Designing an antibody against a Microbulbifer monooxygenase

The target is an antibiotic biosynthesis monooxygenase from Microbulbifer, possibly a single domain of it. The site spans a helical surface and a neighbouring loop that leads into a strand.

Target sequence: MIYVLIEREIALDLESTYEEAARRLLTNAYQTTGFVDGHTYTEMGNPLRRFTMSRWKSILHWQHWYDSEERRDQMAQLAPMLAHEEKITILEDASTVASGQPRPASVVTG

The binder is an antibody Fv, starting from: VH: QVQLVQSGAEVKKPGSSVKVSCKASGYTFTKYAIHWVRQAPGQGLEWIGVIGVGLDVAAYNQKFKGRATITADKSTSTAYMELSSLRSEDTAVYYCARLDITASVLTEEDFVWGQGTLVTVSS VL: QIQLTQSPSSLSASVGDRVTITCSASSSLYSVYWYQQKPGKAPKAWIYKTSNLLSGVPSRFSGSGSGTDYTLTISSLQPEDFATYYCQQFSSKPWTFGGGTKVEIK

A model of the two together, with the target as the first chain:
Amino acid sequence: MIYVLIEREIALDLESTYEEAARRLLTNAYQTTGFVDGHTYTEMGNPLRRFTMSRWKSILHWQHWYDSEERRDQMAQLAPMLAHEEKITILEDASTVASGQPRPASVVTG
Amino acid sequence: QVQLVQSGAEVKKPGSSVKVSCKASGYTFTKYAIHWVRQAPGQGLEWIGVIGVGLDVAAYNQKFKGRATITADKSTSTAYMELSSLRSEDTAVYYCARLDITASVLTEEDFVWGQGTLVTVSS
Amino acid sequence: QIQLTQSPSSLSASVGDRVTITCSASSSLYSVYWYQQKPGKAPKAWIYKTSNLLSGVPSRFSGSGSGTDYTLTISSLQPEDFATYYCQQFSSKPWTFGGGTKVEIK
């Protein structure tokens, strides 16, 4: 079980167009093998900052989605609306690290 | 194979406008963005802006906002960049490019450039 | 906007020499992209996401770095490596390029 945090900043005046495109991206991710759930947040007082937290059964499931044609098609539509390249952070349960088991890190930065 | 073919060289007077075309082939035009980049003679590269073709959303380098207009015609698979109020310092080769960095493993098809269009602005 | 400063702006080296080109950013980047441009040609992607060679790029090329400091290295310069090399960032709009490094063969 891994967690994927995605941070985005929407360019000014593009919120409604972004919402439509981002909803389609999440819908496709939901239908992907290994997707568990996802939630989207804004920073309080800063509605242009968007955070998506999703759960995936494994890093390999996430990687398969990340490299999928469906995701890439939709990201090509989203990228022009972003002020910055999205930041992707791959997270695991802190107890897994505390157990001392070595795990290969897989960092996917767009 | 992904290919971008641009319109021919142009000679313009100061104060006029130029519109450069970029015809895409070898992929689904509406699935990707088109970037515009220029290079003045003997100088480096400068990003002008981008259009997300599917949603028809353009974003610009602030330096060119108000003078540059980037559009796309889905029916002809052609992107356009129009630059108004031309000055001598706008003399450059103008490139369109498909630059897609959204996957972990990228290929040469993710970085396709047009051949360039020389725009000369002379008084 | 993020300024990318390449060093040196030009260099001359002999075939077989080790060449190092630097790209320094005014703010931390996620990664850099490197392009090779030959006279009269469009830029050609060479290295993506800091260290990954595009297909067909000779293994004598490598990229490294993090944060604000990145390098492109040619371990044994060949005559066909005569070109100008540009770094680029996709970390913050506007996307910006370095000023370029012109590599000439002695």

Binder residues carry the label VH (heavy chain) or VL (light chain), and numbering is sequential along each chain. All structures and binding outcomes here come from computation, and none has been measured. Each variant is made from, and compared with, the best design so far, called the parent sequence.

VH Ser104, in CDR-H3, hydrogen-bonds to the target's Gln63 and Asp67 and rests against Tyr66. Can another polar residue take its place, as in VH S104N? Predicted affinity is much lower, and the antibody has no reliable placement on the target. Asparagine's longer side chain may not fit the spacing that suits serine's hydroxyl.

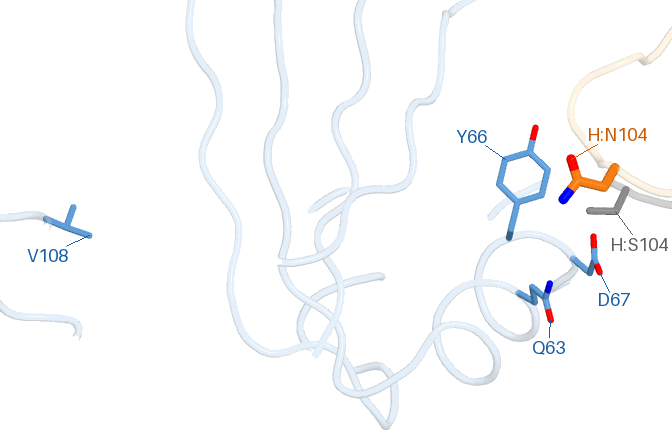
VH S104N, with the old side chain in gray, the new one in orange and target Gln63, Tyr66, Asp67 and Val108 in blue. These views use one predicted model apiece and draw its polar contacts as dashes; only those that persist from model to model count as bonds in the text.

What happens when VH L55Q is paired with VL S92W? The leucine, in CDR-H2, lies against target Gln77 and bonds to it through its backbone, while the serine, in CDR-L3, hydrogen-bonds to target His84. The variant is predicted to bind far worse, with no clear binding arrangement. Lost nonpolar packing, crowding by tryptophan or both could be responsible.

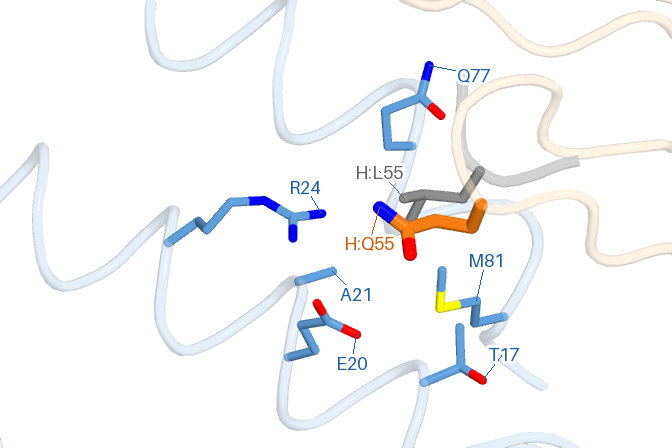
VH L55Q among target Thr17, Glu20, Ala21, Arg24, Gln77 and Met81.

In CDR-H1, VH Lys31 forms a salt bridge with target Asp73 and a backbone hydrogen bond to Gln77. What does reversing its charge with K31E do? The variant scores far below the parent sequence, and its position on the target is uncertain. Glutamate probably turns an attraction to Asp73 into a repulsion.

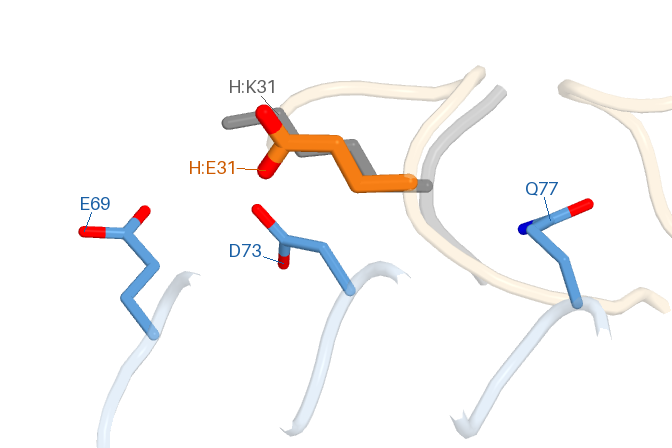
VH K31E with target Glu69, Asp73 and Gln77.

VH Ala33 only brushes target Ala76 and Pro80, and VL Phe90 just reaches target Glu85. How do the larger side chains of VH A33I and VL F90W fare? Predicted affinity falls steeply, and no dependable complex emerges. A light contact need not mean there is room to spare, though either mutation could be the obstacle.

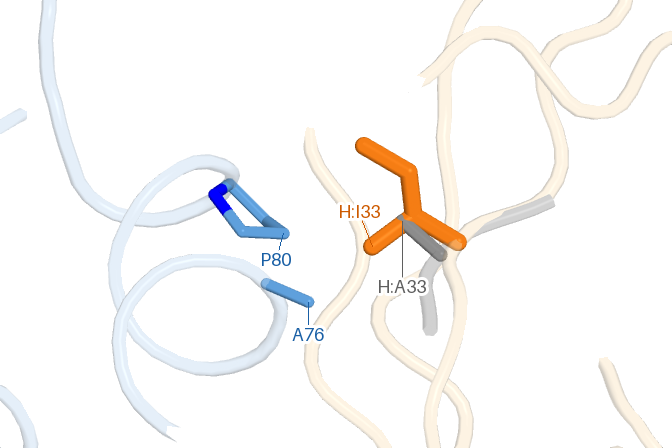
VH A33I beside target Ala76 and Pro80.

What about VH A103D together with VL K93M? The alanine sits against target Arg72, and the lysine hydrogen-bonds to the target backbone at Ala79, Pro80, Leu82 and Ala83. This pair is predicted to bind much worse and cannot be placed with confidence. Methionine cannot donate lysine's side-chain hydrogen bonds, a plausible cost, but the aspartate may also fit poorly.

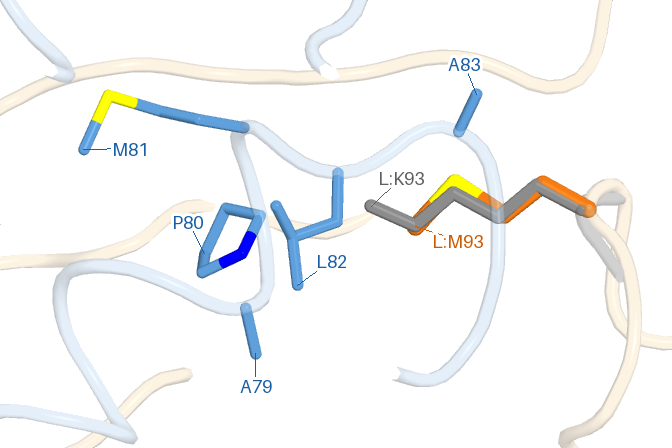
VL K93M, laid onto the parent's pose, with the target stretch from Ala79 to Ala83.

VH Tyr32 grazes target Asp73, Ala76 and Gln77, while VH Ala103 leans on Arg72. What follows from putting asparagine at both, with Y32N and A103N? The variant scores far below its parent, leaving no trustworthy contacts to inspect. The tyrosine may support the shape of its loop, or VH position 103 may need to stay small.

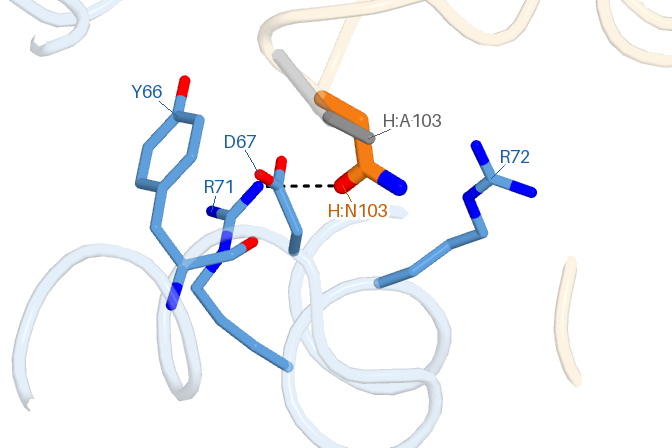
VH A103N near target Tyr66, Asp67, Arg71 and Arg72.

VH Asp110, in CDR-H3, makes a salt bridge with target Arg72. Does a nonpolar residue of similar size, through D110L, serve here? Predicted affinity is far lower, with no settled binding mode. The likely cause is the missing charge, although the aspartate could also help to shape the loop.

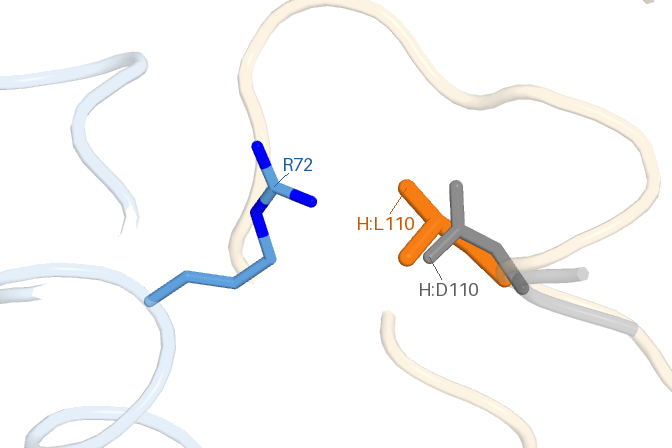
VH D110L and target Arg72.

VH Thr30 and VH Gly54 both hydrogen-bond to target Gln77 through their backbones. Do new side chains, from T30D and G54Y, matter? The variant is predicted to bind far worse and has no convincing pose. An acid near target Asp73 or an awkwardly placed ring might explain this, but the two effects cannot be separated.

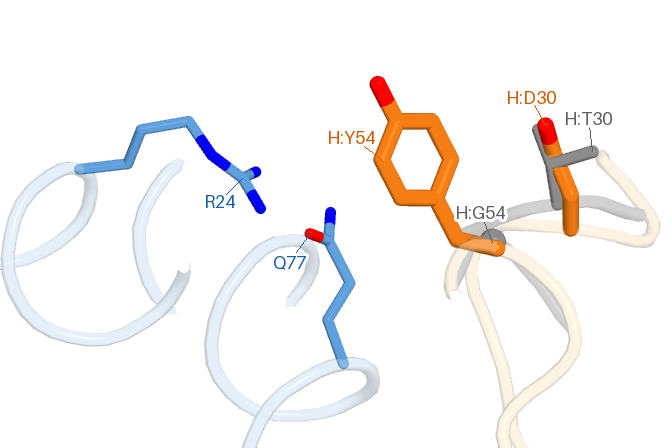
VH G54Y and T30D with target Arg24 and Gln77.

What if VL S92V removes the hydroxyl from the serine that hydrogen-bonds to target His84? Predicted affinity is higher. Valine packs against His84, suggesting that a compact nonpolar contact with this ring is worth more than an exposed hydrogen bond, for which water competes. This variant becomes the parent sequence.

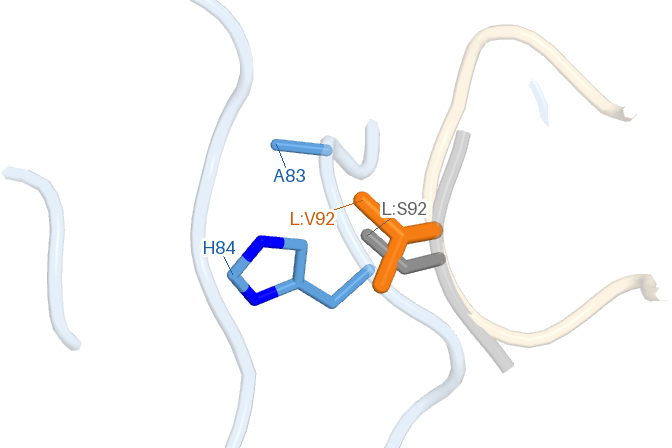
VL S92V next to target Ala83 and His84.

VH Thr102 touches target Met75 and makes a backbone hydrogen bond to Arg71. What comes of trimming its methyl group with T102S? The variant scores above the parent sequence, and the mutation is carried forward. Serine keeps the bond to Arg71 but lacks the Met75 contact in this model, so the contacts do not explain the gain.

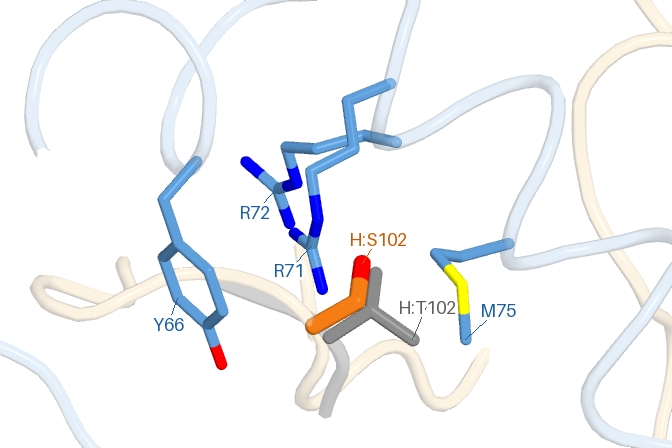
VH T102S among target Tyr66, Arg71, Arg72 and Met75.

How does the design respond to VH G54D with VH L106M? The glycine's backbone bonds to target Gln77, and the leucine only skims Arg72. Predicted affinity is much lower. Aspartate keeps the bond and packs against Gln77, methionine finds no lasting contact, and VH Ser102 picks up target Met75. Nothing there accounts for the drop, though repulsion between the new acid and target Asp73 is possible.

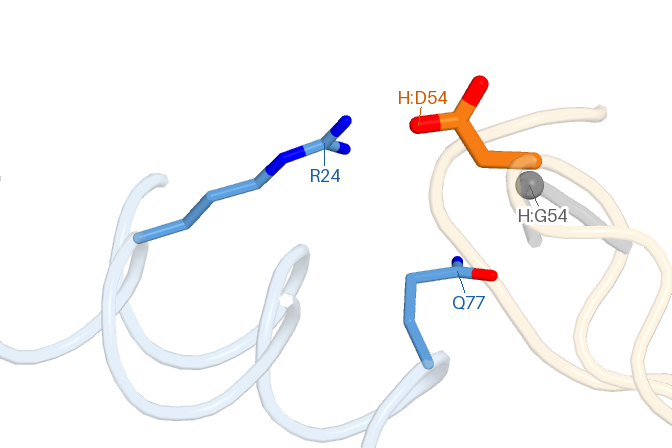
VH G54D with target Arg24 and Gln77.

VH Leu55 meets target Gln77 through both packing and a backbone hydrogen bond. What does an aromatic ring bring, in L55F? The variant is predicted to bind worse. Phenylalanine spreads over target Thr17, Glu20, Ala21, Arg24, Gln77 and Met81, but the bond to Gln77 disappears, as does the one from VL Lys93 to target Pro80. The ring may gain its wider contact by nudging the antibody out of position.

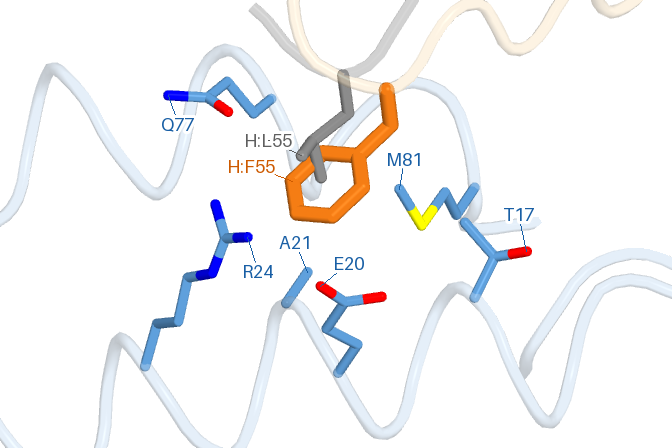
VH L55F among target Thr17, Glu20, Ala21, Arg24, Gln77 and Met81.

VH Gly54 and VH Ser102 use their backbones to bond to target Gln77 and Arg71, respectively. What happens when both grow, with G54K and S102L? Predicted affinity is about the same, and the parent sequence stays. Both bonds survive, lysine adds a salt bridge to target Asp73 and contact with Gln77, and leucine lies against Met75 and Ala76. VL Tyr30 also reaches target Lys87. Larger residues evidently can fit, but the extra contacts bring no net benefit, perhaps because one mutation offsets the other.

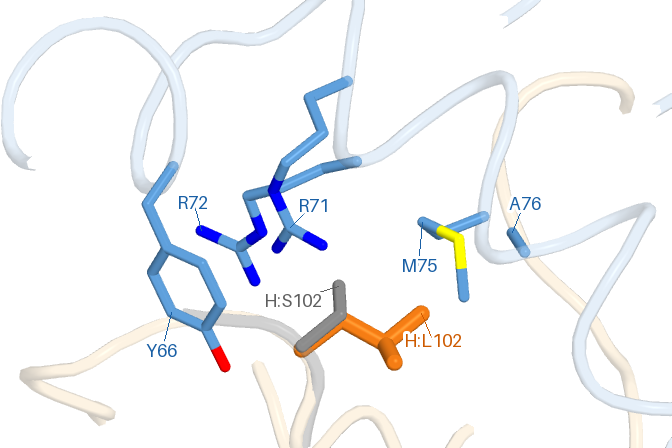
VH S102L with target Tyr66, Arg71, Arg72, Met75 and Ala76.

In CDR-H2, VH Val50 rests on target Pro80, and VH Gly52 lightly touches Ala76, Gln77 and Pro80. What is the effect of V50W with G52D? The variant scores far below its parent, and no reliable complex is modelled. Both mutations add bulk where the loop approaches Pro80, so crowding is a reasonable guess.

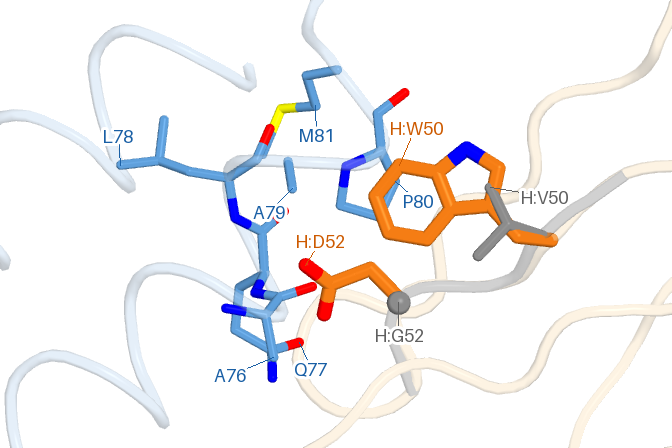
VH G52D and V50W, laid onto the parent's pose, with the target stretch from Ala76 to Met81.

VL Tyr30, in CDR-L1, lies against target Glu85, which VL Phe90 only grazes. How do Y30R and F90H do together? The variant is predicted to bind better, and both mutations join the parent sequence. Arginine hydrogen-bonds to the backbone of target Glu85 and Glu86 and packs against Lys87, while histidine remains marginal. Elsewhere, the salt bridge from VH Lys31 to target Asp73, which varies between models, reappears, and VL Lys93 loses its bond to Pro80. The contacts point toward arginine, but its effect is not isolated.

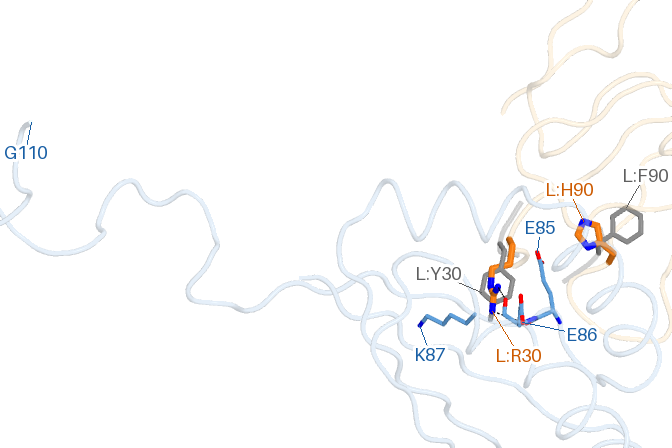
VL Y30R and F90H with target Glu85, Glu86, Lys87 and Gly110.

What if VL H90F restores the phenylalanine while VL S91Y adds a ring next door? The histidine scarcely meets target Glu85, and the serine bonds to it backbone to backbone. The variant scores about level with its parent and is not kept. Tyrosine preserves that bond and adds packing on Glu85, but VL Arg30 loses its bond there and VH Lys31 loses its salt bridge. Gains and losses may cancel.

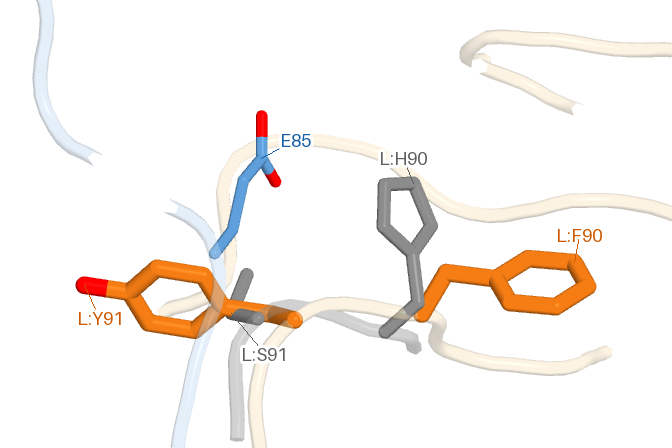
VL S91Y and H90F beside target Glu85.

In the parent sequence, VH Gly52 skims target Ala76, Gln77 and Pro80, and VH Ala103 now just brushes Tyr66 and Asp67. What do the amides of G52N and A103N contribute? Predicted affinity is far lower. VH Asn52 bonds to the backbone of target Gln77, and VH Asn103 bonds to Arg71 and touches Arg72. However, VH Gly54 and Leu55 both lose their hold on Gln77, so the new contacts appear to displace more useful ones.

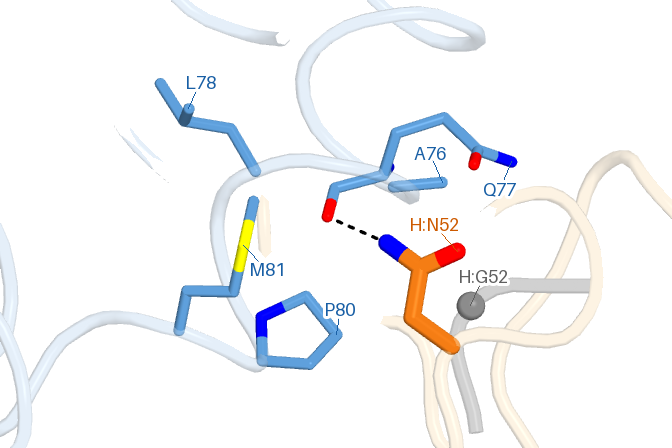
VH G52N near target Ala76, Gln77, Leu78, Pro80 and Met81.

VL Arg30 bonds to the backbone of target Glu85 and Glu86 and lies along Lys87. How does tryptophan compare, in R30W? It is predicted to bind much worse. The ring packs against the same residues, and VH Val57 gains contact with target Leu14, but arginine's hydrogen bonds are gone. This edge of the site seems to reward a flexible hydrogen-bond donor over aromatic surface.

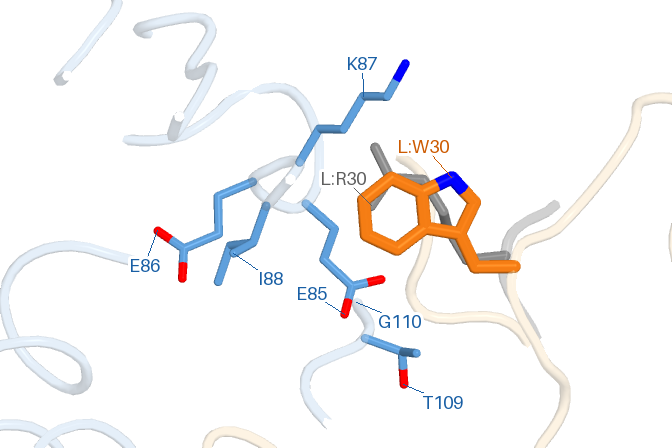
VL R30W with target Glu85, Glu86, Lys87 and Ile88.

The best design overall carries VH T102S with VL Y30R, F90H and S92V. It is predicted to bind far better than the starting design, and its interface is modelled with confidence.

Its sequence is: VH: QVQLVQSGAEVKKPGSSVKVSCKASGYTFTKYAIHWVRQAPGQGLEWIGVIGVGLDVAAYNQKFKGRATITADKSTSTAYMELSSLRSEDTAVYYCARLDISASVLTEEDFVWGQGTLVTVSS VL: QIQLTQSPSSLSASVGDRVTITCSASSSLRSVYWYQQKPGKAPKAWIYKTSNLLSGVPSRFSGSGSGTDYTLTISSLQPEDFATYYCQQHSVKPWTFGGGTKVEIK

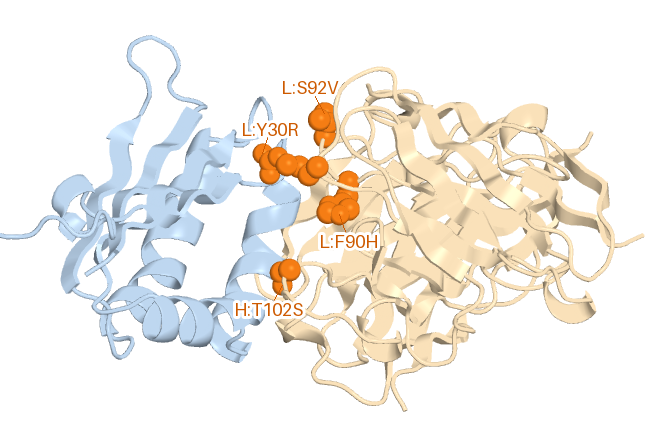
The whole final complex, with the target in pale blue, the binder in pale orange and side chains that differ from the start as orange spheres.

Along the target's helical surface, the predictions favor small residues and complementary charges. In CDR-H3, VH Ser104 bonds to target Asp67, while VH Ser102 bonds to Tyr66 and Arg71 and, in the final model, touches Met75. VH Asp100 pairs with target Arg72, and VH Lys31 with Asp73. VH Asp110 is also worth keeping, although its salt bridge is absent from the final model. Target Gln77 is held by the backbones of VH Thr30, Gly54 and Leu55, while the modest nonpolar side chains of VH Val50 and Val57 cover target Pro80 and Met81.

Along the target's loop, the predictions favor long hydrogen-bond donors that reach its backbone, as VL Arg30 and Lys93 do, and a compact nonpolar residue at VL position 92 against target His84. VL position 91 works through its backbone and appears more tolerant.

The predictions argue against an acid at VH position 31, asparagine at VH 104, phenylalanine at VH 55, leucine at VH 110 and tryptophan at VL 30. Paired mutations suggest, less firmly, avoiding acids at VH 30 and 54 and added bulk at VH 33, 50, 52 and 103. Extra contact tends to be a poor trade when it costs the hydrogen bonds to target Gln77 or to the loop's backbone.